Interviewer: The target is linear gramicidin synthase subunit D from Streptomyces, possibly a single domain of it: MESEMLALVARIWRDVLAVETIEPTDDFFELGGHSLLGSQVLARLGKETGARLSLRLFAECPTLESFAHAVDAEVRAGRR

The starting minibinder is: MKRQAIALLDLLLDAAERFKKGEISARTAFEELDEIRRKLKEVYKKTQDEKVKKLVIFIIDAVNLVEALIKEYVREFGDPN

Computed backbone of the complex, before any changes:
Amino acid sequence: MESEMLALVARIWRDVLAVETIEPTDDFFELGGHSLLGSQVLARLGKETGARLSLRLFAECPTLESFAHAVDAEVRAGRR
Amino acid sequence: MKRQAIALLDLLLDAAERFKKGEISARTAFEELDEIRRKLKEVYKKTQDEKVKKLVIFIIDAVNLVEALIKEYVREFGDPN
Repeated sequence: MESEMLALVARIWRDVLAVETIEPTDDFFELGGHSLLGSQVLARLGKETGARLSLRLFAECPTLESFAHAVDAEVRAGRR
Repeated sequence: MKRQAIALLDLLLDAAERFKKGEISARTAFEELDEIRRKLKEVYKKTQDEKVKKLVIFIIDAVNLVEALIKEYVREFGDPN
């Protein structure tokens, strides 16, 4: 996983969740994330990356680093 | 219990997609959403895992969001079926 994807996802999570700091092990739901906020994260990432992302990612990959890894995989899969 | 909650999320996303494609009516979609919501409430009652409870609440919020989006679509454009 590239550090640039982690940084992008972290910035978007901070903005959407309105938190000042975030760690790779932080959990979206523990930070107060809910479905509307999740959809906002996905919309911004879709705009930035072109990937089609679903709310399922939060259920499967709730930590910042696991979520960023999953997004990176979707972006790489979509480049074909 | 976590897997059961995720399976219900998958059913929600499938229902939303089928409505968008015009494969099911708004009425059918609402019936499916009601059943999904009912099952999520059962998972919430049965689980003792706080992380699963938070996940279930997240998914119930998603059901309500999809329901509102379908209602707004129907108001704007009519039922595609």

Designer: All structures here, and all judgments of whether binding rises, falls or holds, are computed rather than measured.

Interviewer: The first trial is p.Leu9Trp/p.Leu13Ser, in binder helix 1. Leu9 rests against target Arg56, and Leu13 grazes target Ser54. Would this bind better or worse than the start?

Designer: Far worse, by prediction, with no reliable pose. Tryptophan may be too bulky beside target Arg56, or serine may weaken the helix. The start remains the incumbent.

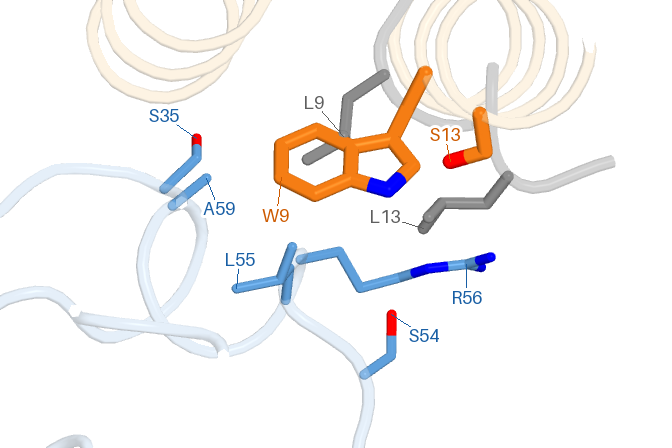
The p.Leu9Trp/p.Leu13Ser changes near target Ser54 and Arg56, with old side chains gray, new ones orange and target residues blue. The close-ups each come from a single predicted structure, whose polar contacts are dashed; the text follows the consensus of the predictions, so the two can differ.

Interviewer: What's the verdict on p.Lys2Asn/p.Leu9Gln/p.Phe58Glu? Lys2 brushes target Ala59, and Leu9 meets target Arg56. Binder Phe58, in helix 3, nestles among target Phe29, His34, Ser35, Leu55 and Phe58, with a backbone hydrogen bond to Ser35.

Designer: Very unfavourable for predicted binding, and no convincing complex emerges. I suspect the cost of putting a charge into that largely greasy patch, though the other changes may contribute.

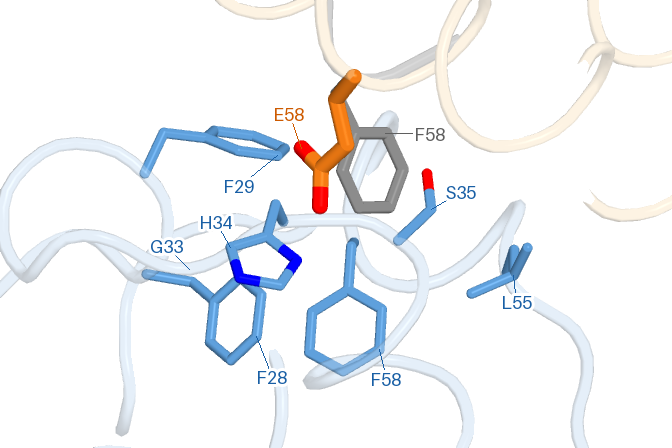
The p.Phe58Glu change, laid onto the incumbent's pose, among target Phe29, His34 and Phe58.

Interviewer: Does p.Leu9Pro/p.Leu65Tyr favour binding or disfavour it? Leu9 lies on target Arg56, while Leu65, in helix 3, skims target Ser35 and Ser39.

Designer: The model strongly disfavours it and cannot place the binder with confidence. Proline may distort helix 1, or tyrosine may crowd the target's serines.

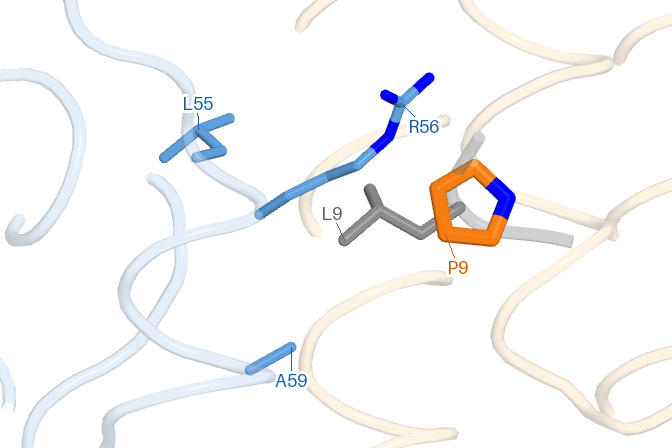
The p.Leu9Pro change beside target Leu55, Arg56 and Ala59.

Interviewer: Is binding worse or better with p.Lys2Arg/p.Glu50Arg/p.Glu76Arg? Lys2 only brushes target Ala59, and neither glutamate, both in helix 3, makes lasting contact.

Designer: Better, as predicted, so this becomes the incumbent. Arg2 hydrogen-bonds to the backbone of target Ala59. Arg50 forms a salt bridge with target Glu30, which binder Lys54 now also leans against. Arg76 stays clear. Swapping a negative charge for a positive one near that glutamate plausibly helps, but no change is isolated.

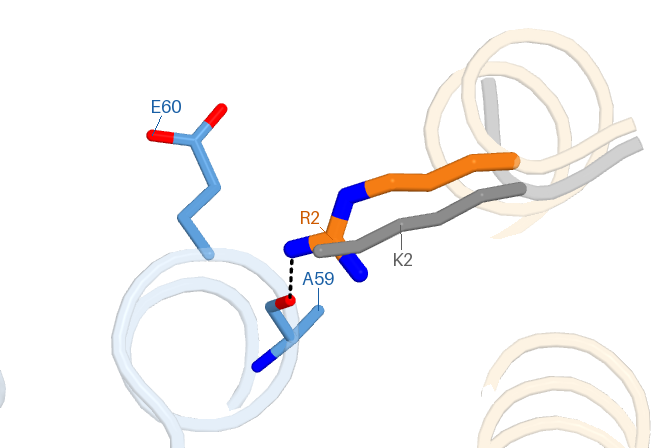
The p.Lys2Arg change beside target Ala59 and Glu60.

Interviewer: Suppose I'm considering ordering p.Arg38Ala/p.Lys54Leu. Arg38, in helix 2, has no stable contact, while Lys54, in helix 3, lies against target Glu30 and salt-bridges it. Does it beat the incumbent?

Designer: Yes, predicted binding improves, and both changes carry forward. Leu54 still touches target Glu30 without the bridge, Ala38 makes no contact, and binder Phe58 loses touch with target Leu55. The contacts don't explain the gain. Perhaps Arg50 already satisfies the charge, leaving room for a helix-friendly hydrophobic residue.

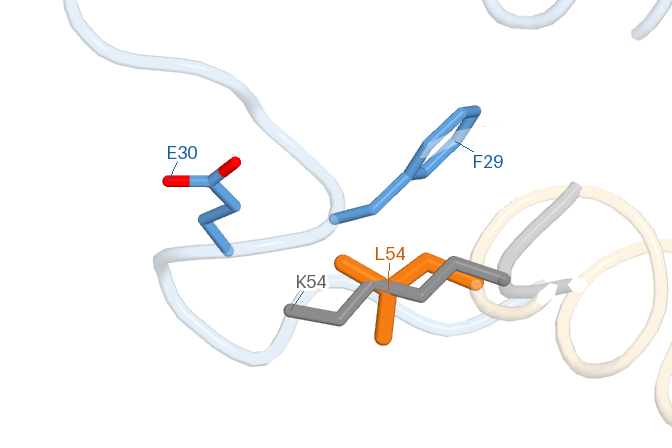
The p.Lys54Leu change beside target Phe29 and Glu30.

Interviewer: And the verdict on p.Ile6Phe/p.Arg50Glu? Ile6, in helix 1, lightly touches target Arg56, Ala59 and Glu60, and Arg50 bridges to target Glu30.

Designer: Unfavourable, with much weaker predicted binding and no dependable pose. Glu50 probably repels target Glu30, yet the start docks with it, so the bulk of Phe6 may matter too.

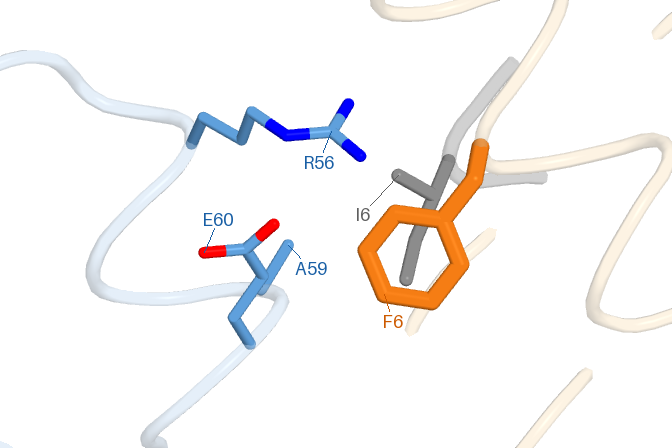
The p.Ile6Phe change near target Arg56, Ala59 and Glu60.

Interviewer: Which way does p.Asp61Ala/p.Ala62Gln/p.Leu65Phe push binding? All are in helix 3. Asp61 grazes target His34 and Ser35, Ala62 has a backbone hydrogen bond with that serine, and Leu65 sits against it.

Designer: Sharply down, the model says, and the docking becomes uncertain. Larger side chains at 62 and 65 may leave too little room for target Ser35.

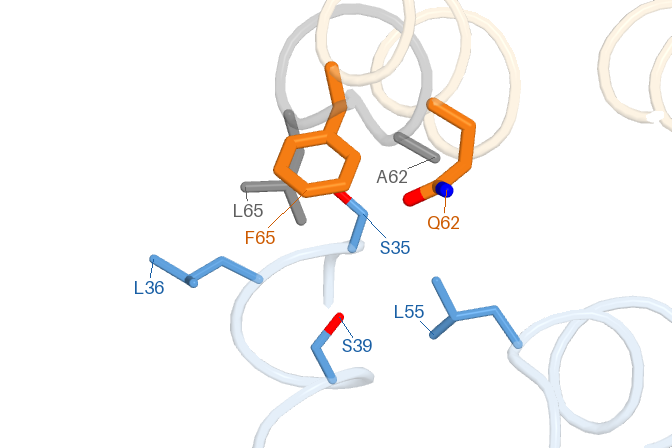
The p.Ala62Gln/p.Leu65Phe changes near target Ser35, Leu36 and Ser39.

Interviewer: Worse or better with p.Leu55Ile/p.Ala62Gln? Binder Leu55, in helix 3, contacts target Phe29 and Ala59, and Ala62 has its bond to target Ser35.

Designer: Much worse in the prediction, with no trustworthy pose. Gln62 recurs, which suggests crowding there, although isoleucine's branch near the backbone could also spoil the fit.

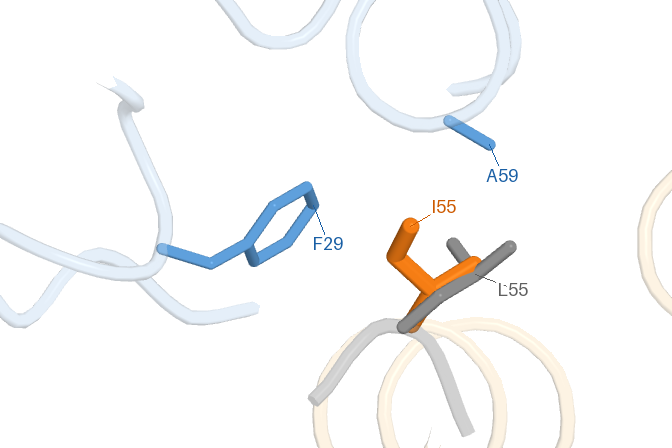
The p.Leu55Ile change beside target Phe29 and Ala59.

Interviewer: If I ordered p.Arg50Tyr/p.Phe58Asn, would it bind better or worse? Arg50 pairs with target Glu30, and binder Phe58 touches target Phe29, His34, Ser35 and Phe58.

Designer: Expect a steep drop; the binder finds no clear placement. Tyrosine cannot make the salt bridge, and asparagine, like glutamate earlier, probably cannot replace a ring among the target's aromatics.

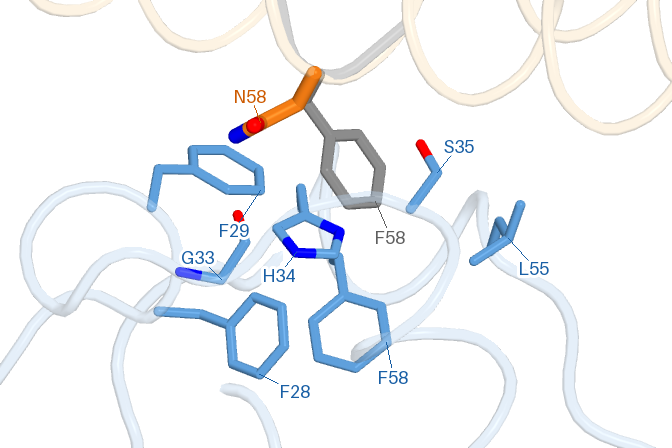
The p.Phe58Asn change, laid onto the incumbent's pose, among target Phe29, His34 and Phe58.

Interviewer: What's the verdict on p.Glu23Arg/p.Asp49Ser? Both are loop residues without steady target contact.

Designer: Neutral. Predicted binding is about the same, and the incumbent stays. Neither new residue engages the target, which likely explains why even a charge reversal is tolerated.

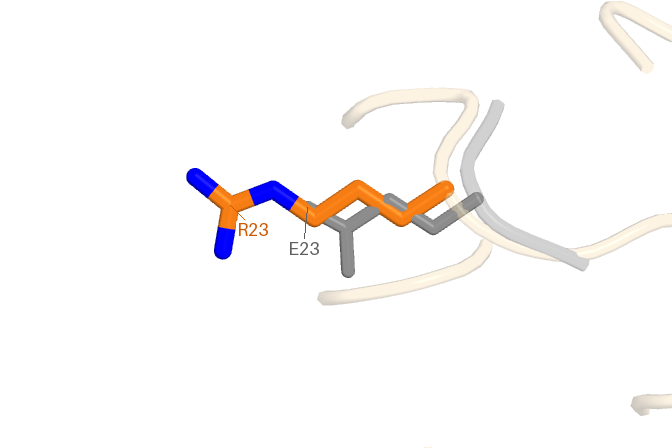
The p.Glu23Arg change, with no target residue close enough to draw.

Interviewer: Does p.Leu9His/p.Ala62Val favour binding or disfavour it? Leu9 rests on target Arg56, and Ala62 bonds through the backbone with target Ser35.

Designer: It heavily disfavours computed binding, leaving no credible pose. Histidine may be a poor substitute against the arginine's hydrocarbon stem, and valine may be too wide at 62.

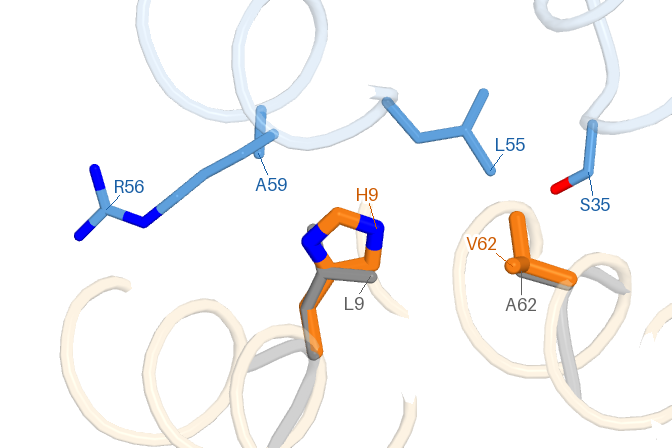
The p.Leu9His/p.Ala62Val changes, laid onto the incumbent's pose, near target Ser35 and Arg56.

Interviewer: Is binding worse or better with p.Leu9Ile/p.Leu13Tyr? Leu9 meets target Arg56, and Leu13 skims target Ser54 and Arg56.

Designer: Far worse by prediction, although a pose survives. Ile9 keeps the contact with target Arg56, while Tyr13 touches target Ser54 and hydrogen-bonds to the backbone of target Leu55. Binder Ile6 settles against target Arg56 and Ala59, and binder Phe58 regains target Leu55. These contacts don't account for the drop; more of them need not mean a better design.

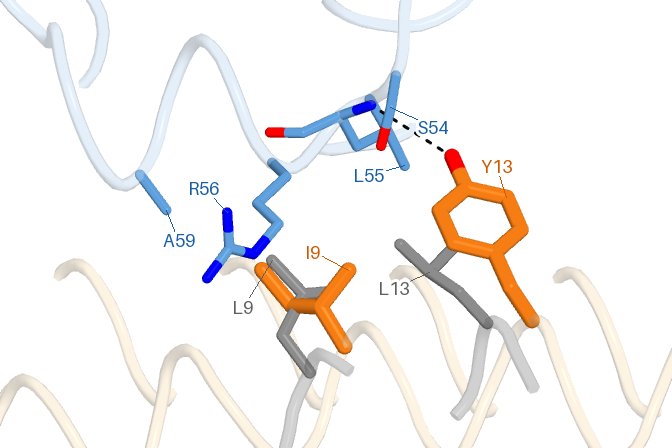
The p.Leu9Ile/p.Leu13Tyr changes beside target Ser54, Leu55 and Arg56.

Interviewer: Would ordering p.Asp61Ser/p.Asn64Pro get me a stronger or weaker binder? Asp61 grazes target His34 and Ser35, and Asn64, also in helix 3, has no lasting contact.

Designer: Stronger, according to the model, making this the incumbent. Ser61 hydrogen-bonds to target Ser35, including its backbone, and binder Phe58 now reaches target Phe28. Pro64 makes no contact. A small hydroxyl may suit this close approach better than a carboxylate, but proline could also be reshaping the helix.

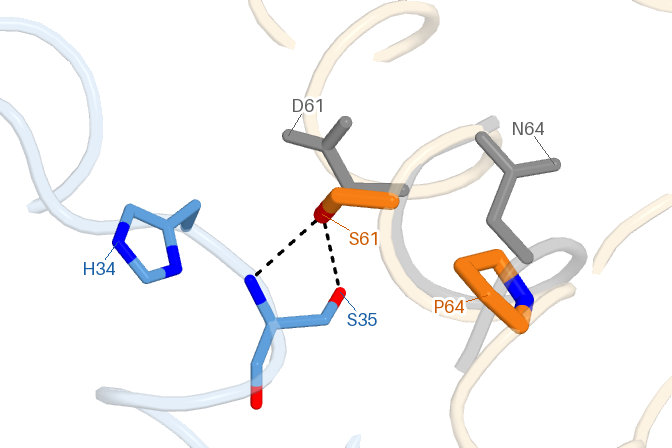
The p.Asp61Ser/p.Asn64Pro changes near target His34 and Ser35.

Interviewer: Your verdict on p.Ile6Arg/p.Leu65His? Ile6 brushes target Arg56, Ala59 and Glu60, and Leu65 now lies against target Ser35 and Leu36.

Designer: Strongly unfavourable for predicted binding, with no settled pose. Arg6 could crowd or repel target Arg56, and histidine, like the other rings tried at 65, may fit less well than leucine.

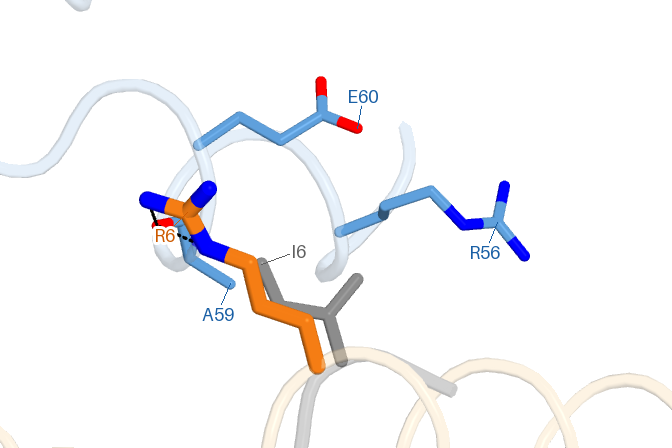
The p.Ile6Arg change near target Arg56, Ala59 and Glu60.

Interviewer: Does p.Glu17Asp/p.Ile36Thr favour binding or disfavour it? Glu17 is in helix 1 and Ile36 in helix 2, neither in steady contact with the target.

Designer: Neither, the prediction suggests, so the incumbent stands. Both replacements also stay off the target, presumably leaving the interface undisturbed.

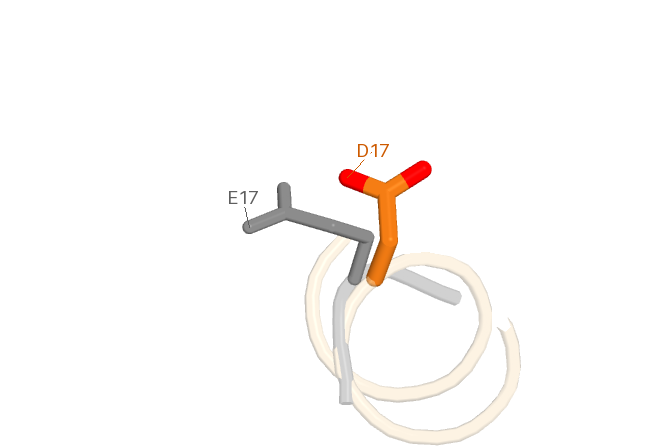
The p.Glu17Asp change, with no target residue near enough to show.

Interviewer: Worse or better with p.Leu13Met/p.Arg50Leu? Leu13 lightly touches target Ser54 and Arg56, and Arg50 bridges to target Glu30.

Designer: Worse, as modelled. Met13 lies against target Arg56, but Leu50 makes no lasting contact. Binder Lys51 picks up salt bridges with target Asp27 and Glu30, and binder Phe58 touches target Leu55. Those gains may not make up for losing Arg50, though methionine could share the blame.

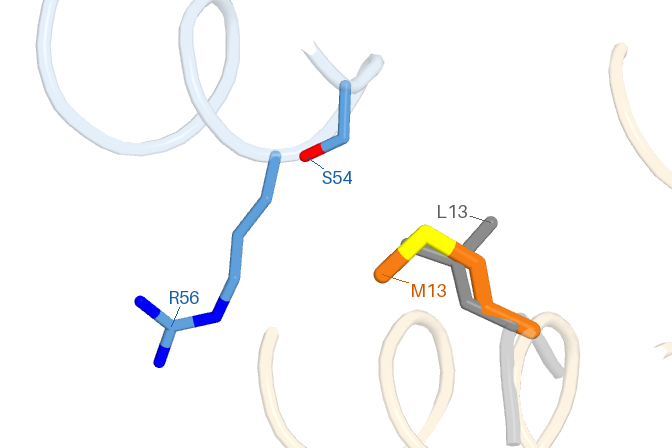
The p.Leu13Met change beside target Ser54 and Arg56.

Interviewer: Which design comes out best overall?

Designer: The one carrying p.Lys2Arg/p.Arg38Ala/p.Glu50Arg/p.Lys54Leu/p.Asp61Ser/p.Asn64Pro/p.Glu76Arg. It has a confidently modelled interface and is predicted to bind far better than the start.

Its sequence is: MRRQAIALLDLLLDAAERFKKGEISARTAFEELDEIRAKLKEVYKKTQDRKVKLLVIFIISAVPLVEALIKEYVRRFGDPN

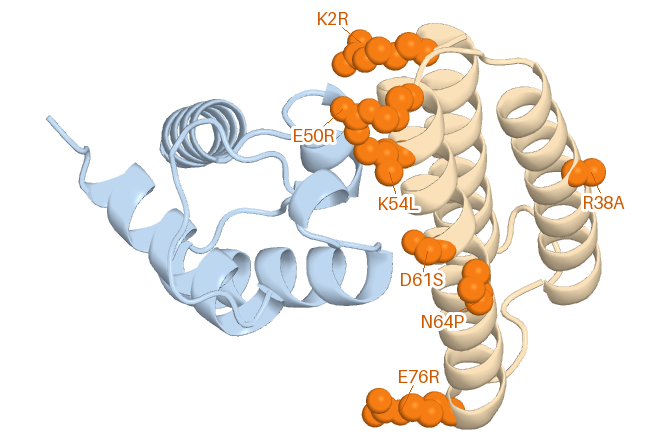
The whole final complex, with the target pale blue, the binder pale orange and side chains that differ from the start as orange spheres.

Interviewer: So what does this target want from a binder?

Designer: The predictions favour a hydrophobic core on helix 3: an aromatic ring at 58 among target Phe28, Phe29, His34 and Phe58, leucines at 54 and 55 against target Phe29, and leucine at 65 beside target Leu36. Near target Ser35 they favour small residues, serine at 61 and alanine at 62. On helix 1, Leu9 and the salt-bridging Asp10 hold target Arg56. At the edges, Arg50 pairs with target Glu30 and Arg2 reaches the backbone of target Ala59.

They argue against polar residues at 58, larger ones at 62, rings at 65, and replacing Ile6, Leu9, Leu13 or Arg50. Every trial combines changes, so these preferences for individual positions remain inferences.